# Fitting a nanobody to a hydrophobic patch on a C40 peptidase

One leucine, set in a helix of the target, lay against all three binding loops of the starting nanobody. The target was a C40 family peptidase from Enterobacterales, possibly a single domain of it. All structures and effects on binding described here were computed predictions, and none was measured.

Target sequence: MSKFYSKWKGVKYKWGGTSMAGIDCSAFTREAFKKLHISLPRTTTEQIKHGTEVQKSNLKIGDLVFFKTTPQQRHVGIYVGNGKFMHASSSKGVTISSLDNPYWVEHYELSKRITS

Starting nanobody: QVQLQESGGGLVQAGGSLRLSCAASGGVDSLVAMAWFRQAPGKAREFAAGILIVFDVGDYEDSVKGRFTISRDNAKNTMYLQMNSLKPEDTAVYYCAASRRFRMDLRWKPGKRNYWGKGTQVTVSS

That leucine, target L36, was met by binder V32 in CDR1, V54 and F55 in CDR2, and F102 in CDR3. Numbering runs sequentially along each chain, without an antibody scheme. Every edit was made to the binder, and each variant was compared with the current lead, initially the starting design.

## 1. L52Q + F55K

The CDR2 edits L52→Q + F55→K gave a large predicted loss. L52 had rested on target I61, and F55 on target F4, A32, L36, I78 and M86. The variant could not be placed reliably, plausibly because an amide and a charge were poor partners for these nonpolar side chains.

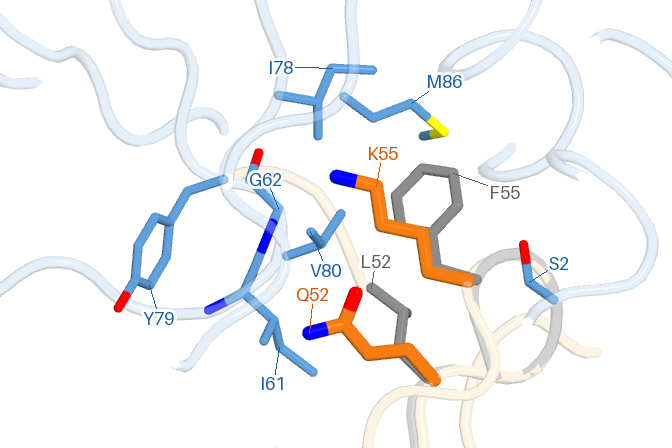
L52→Q + F55→K laid onto the earlier pose, with old side chains gray, new ones orange and target residues, including I61, I78 and M86, blue. These views use one predicted model apiece and draw its polar contacts as dashes; the text goes by what most predictions agree on, which may be fewer bonds.

## 2. D56V + R101Y

With D56→V + R101→Y, the modelled interaction got weaker. D56 in CDR2 had lain against target S2, while R101 in CDR3 only grazed target S116. Both edits put less polar groups beside serines, but the variant's position was uncertain and the old contacts did not explain the loss.

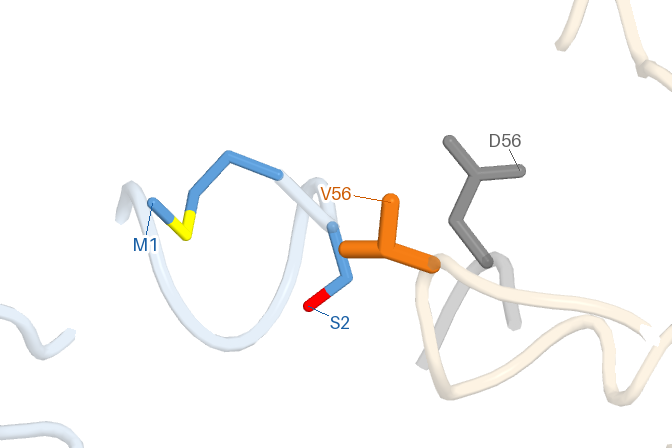
D56→V laid onto the earlier pose, near target M1 and S2.

## 3. F55L + R100K + F102L

F55→L + R100→K + F102→L was expected to be a much weaker binder. F102 had covered target F33, L36, I38, G62 and I114, whereas R100 merely brushed target H37. No dependable pose emerged. Leucine kept positions 55 and 102 hydrophobic, so the missing breadth of the rings may have mattered.

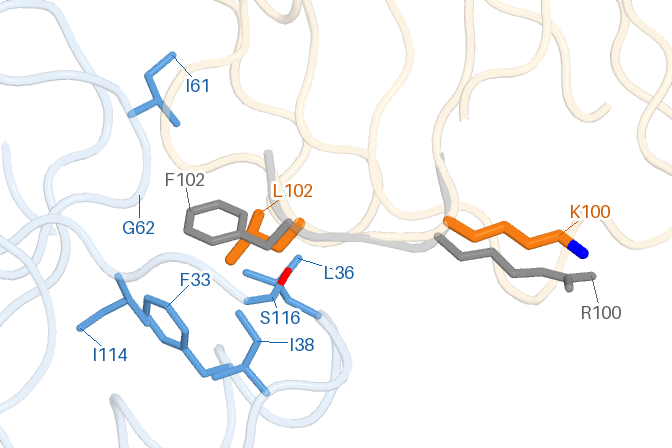
R100→K + F102→L, with target L36, I38 and I114.

## 4. V32A + F55Y

V32→A + F55→Y was less likely to bind, by the model, and its orientation was unresolved. Alanine shortened a side chain that had touched target L36 and H37, while tyrosine added a hydroxyl to a ring in nonpolar surroundings. Either could have been responsible.

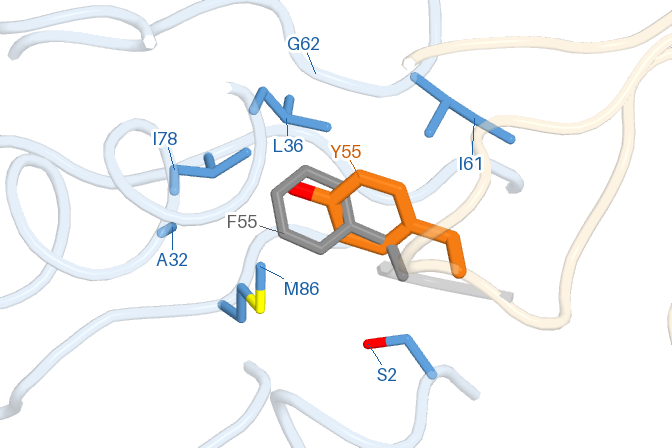
F55→Y, with target A32, L36, I78 and M86.

## 5. M104G + D105G

The CDR3 edits M104→G + D105→G produced a large predicted gain and became the current lead. M104 had packed against target I61, and D105 had no steady partner. G104 now only skimmed the target, but G105 formed a backbone-to-backbone hydrogen bond with I61, while F102 lost contact with target F33. The flexible glycines may have let the main chain approach more closely, although neither was tested alone.

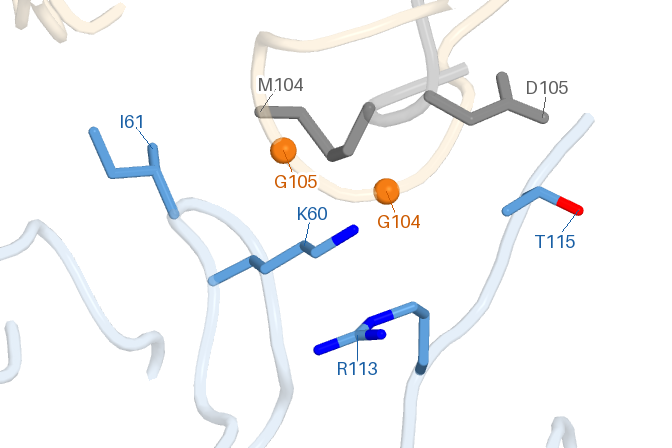
M104→G + D105→G, with target K60, I61, R113 and T115.

## 6. F55I + F102K

A large predicted loss followed F55→I + F102→K. In the current lead, F55 sat on target F4, A32, L36 and M86. F102 lay on target L36, I38 and G62, its backbone hydrogen-bonded to target S116. Removing both rings and bringing a charge to this nonpolar surface probably explained why no clear binding mode remained.

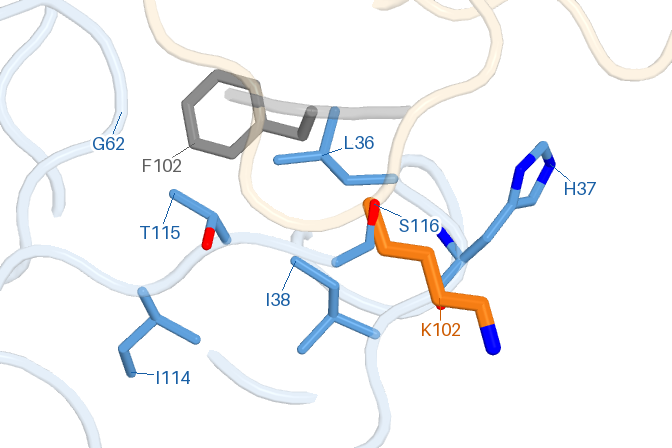
F102→K laid onto the earlier pose, among target L36, I38 and I114.

## 7. F102L + G104S

F102→L + G104→S weakened the modelled interaction. L102 made only glancing contact with target L36, I38 and S116, where phenylalanine had been firmly seated. S104 remained marginal, and the bond between binder G105 and target I61 disappeared. Leucine seemed too small for the site, and serine may also have restricted the loop.

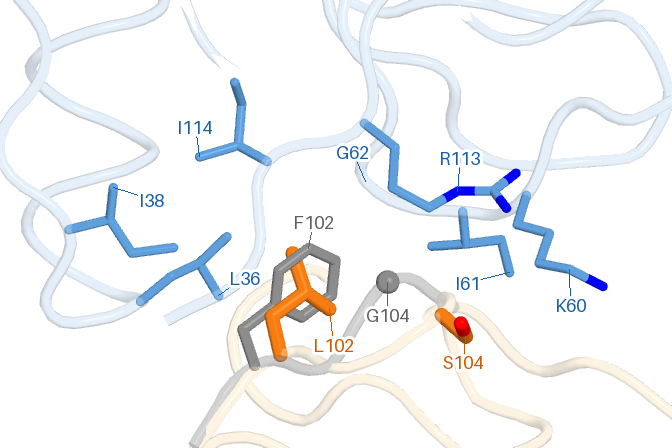
F102→L + G104→S, with target L36, I38, K60 and I61.

## 8. V32E + F102I

By the model, V32→E + F102→I was far less likely to bind. Both original residues had touched target L36, and the variant had no trustworthy pose. A carboxylate beside that leucine could have been costly, as could replacing a flat ring with a shorter, branched chain.

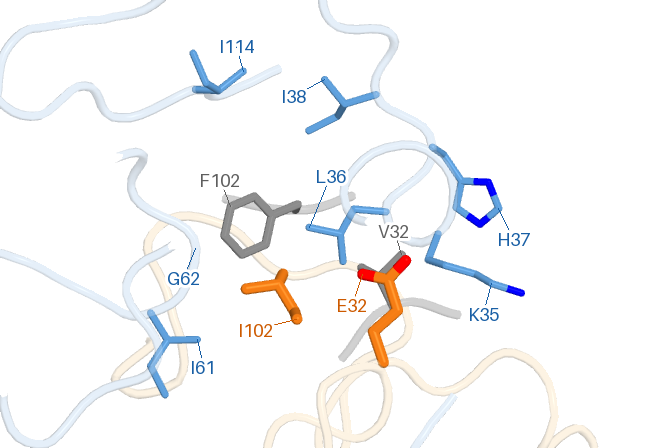
V32→E + F102→I, with target L36, H37 and I38.

## 9. V54Y + R101F + F102L

The combination V54→Y + R101→F + F102→L was expected to bind much more weakly. V54 had fitted against target F4 and K35, where tyrosine may have been too bulky. With the complex poorly defined, there was no sign that a ring at peripheral position 101 could replace the one removed from 102.

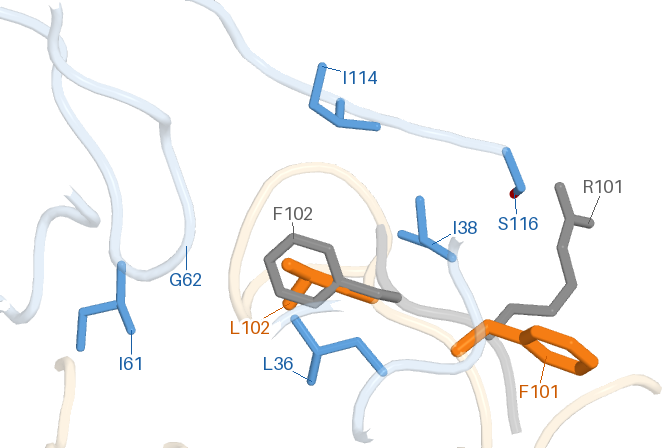
R101→F + F102→L, with target L36, I38 and S116.

## 10. I53P + F102S

For I53→P + F102→S, the predicted loss was large, and no convincing complex was obtained. I53 had scarcely reached target M1, but proline could have distorted CDR2. Serine offered little to cover target L36 and I38.

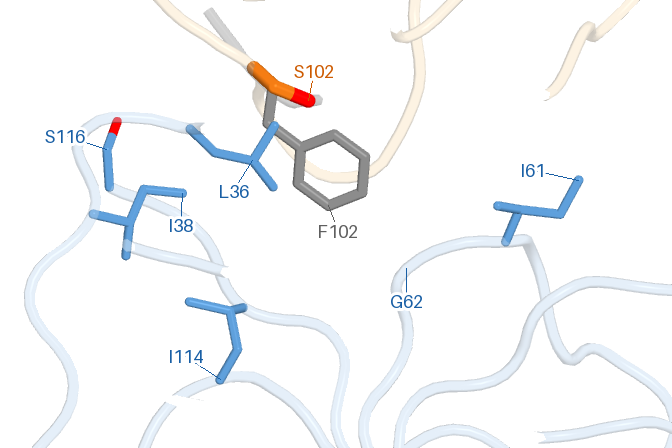
F102→S, with target L36, I38 and I114.

## 11. F55Y + F102M + G105I

The modelled interaction became much weaker with F55→Y + F102→M + G105→I. These edits added a hydroxyl to one ring, exchanged the other for a flexible chain, and put bulk where the binder's backbone had bonded to target I61. Without a reliable pose, their effects could not be separated.

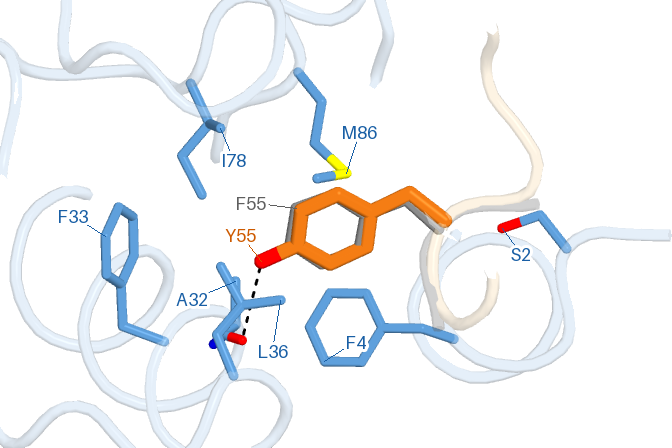
F55→Y, with target F4, A32, L36 and M86.

## 12. F55V + R101Q

F55→V + R101→Q was expected to be a weaker binder. V55 touched target V80 in place of the ring's partners F4, A32, L36 and M86, although binder V54 gained contact with L36. Q101, like arginine, hardly met target S116, which made the reduced coverage at 55 the likelier cause.

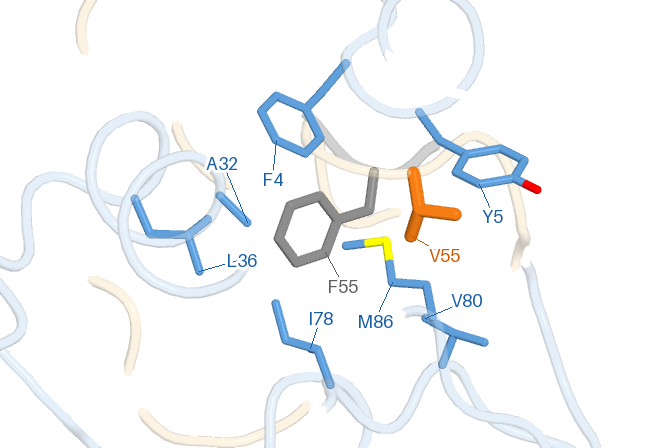
F55→V, with target F4, L36, V80 and M86.

## 13. V54L + F102Y

V54→L + F102→Y brought a predicted gain and became the current lead. L54 kept target F4 and K35, added A32 and L36, and made a backbone hydrogen bond to target S2. Binder F55 moved off F4, A32 and L36 and onto target V80. Y102 packed against target L36, I38 and I114, kept the bonds to S116, and hydrogen-bonded to the backbone of target I61. Tyrosine apparently preserved the ring's fit while adding a polar contact, but either edit could have driven the gain.

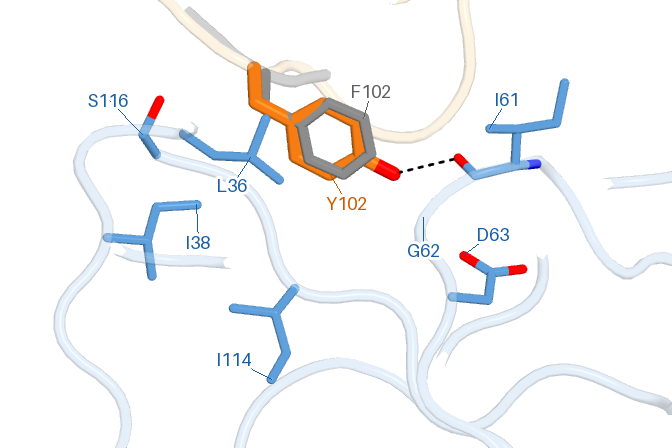
F102→Y, with target L36, I38, I61 and I114.

## 14. V57P + R103S

V57→P + R103→S was much less likely to bind, according to the model. Proline loosened the contact of position 57 with target I61, while S103 stayed as marginal to target T115 as arginine had been. Binder L54 lost target F4, A32 and L36, although F55 regained the latter two and D56 reached target M1. Proline had probably reshaped CDR2.

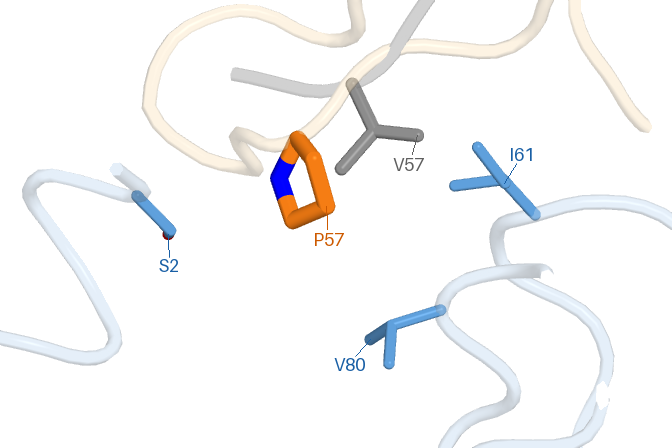
V57→P, with target S2, I61 and V80.

## 15. L54V + K109R + R113Q

With L54→V + K109→R + R113→Q, the modelled interaction got stronger, and the edits were kept. The restored V54 gave up target A32 but retained F4, K35, L36 and the bond to S2. Binder positions 109 and 113, in CDR3, had no steady target contact before or after.

Elsewhere, binder F55 left target M86 and gained I61 and G62. Binder R107 bonded to the backbone of target I61 as Y102 lost that bond, and R101 lost one to the backbone of target S116. These exchanges did not clearly explain the gain.

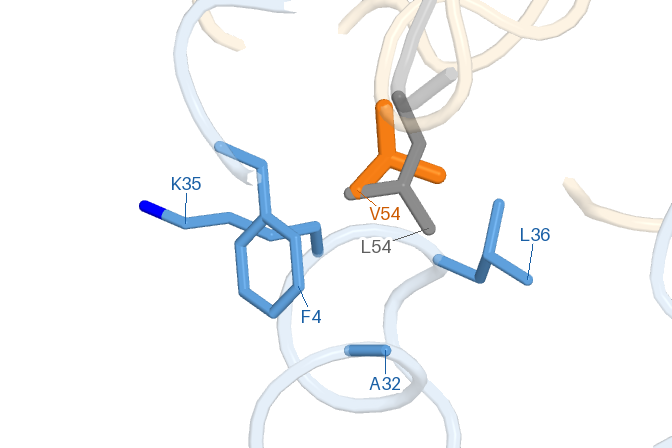
L54→V, with target F4, A32, K35 and L36.

## What the predictions favor for this target

Variant 15 was the best design overall, with a confidently modelled interface and a large predicted gain over the start. It carried M104→G + D105→G + F102→Y + K109→R + R113→Q.

Final nanobody: QVQLQESGGGLVQAGGSLRLSCAASGGVDSLVAMAWFRQAPGKAREFAAGILIVFDVGDYEDSVKGRFTISRDNAKNTMYLQMNSLKPEDTAVYYCAASRRYRGGLRWRPGKQNYWGKGTQVTVSS

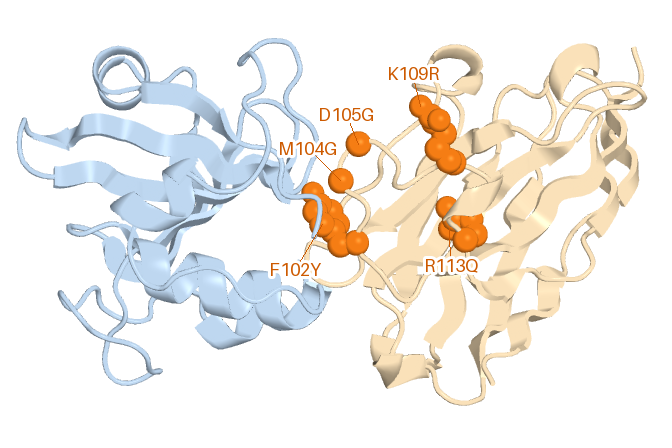
The whole final complex, with the target pale blue, the binder pale orange and side chains that differ from the start as orange spheres.

The predictions favored two aromatic anchors flanking target L36. Phenylalanine at binder position 55 also covered target I61, G62, I78 and V80, while tyrosine or phenylalanine at 102 reached target I38. Every variant that replaced F55 or removed the ring at 102 gave a predicted loss, though always alongside other edits.

Around these anchors, the model favored aliphatic side chains on the binder: V32 against target L36 and H37, valine or leucine at 54 against target F4 and K35, and L52 and V57 against target I61. In CDR3 it preferred the glycine pair at 104 and 105. Hydrogen bonds from binder V54, R100 and R107 to target S2, H37 and I61, respectively, completed the interface.

On this evidence, the changes to avoid were charges on the hydrophobic patch, smaller or non-aromatic anchors, a hydroxyl on the ring at 55, prolines in CDR2 and side chains added back to the glycine pair.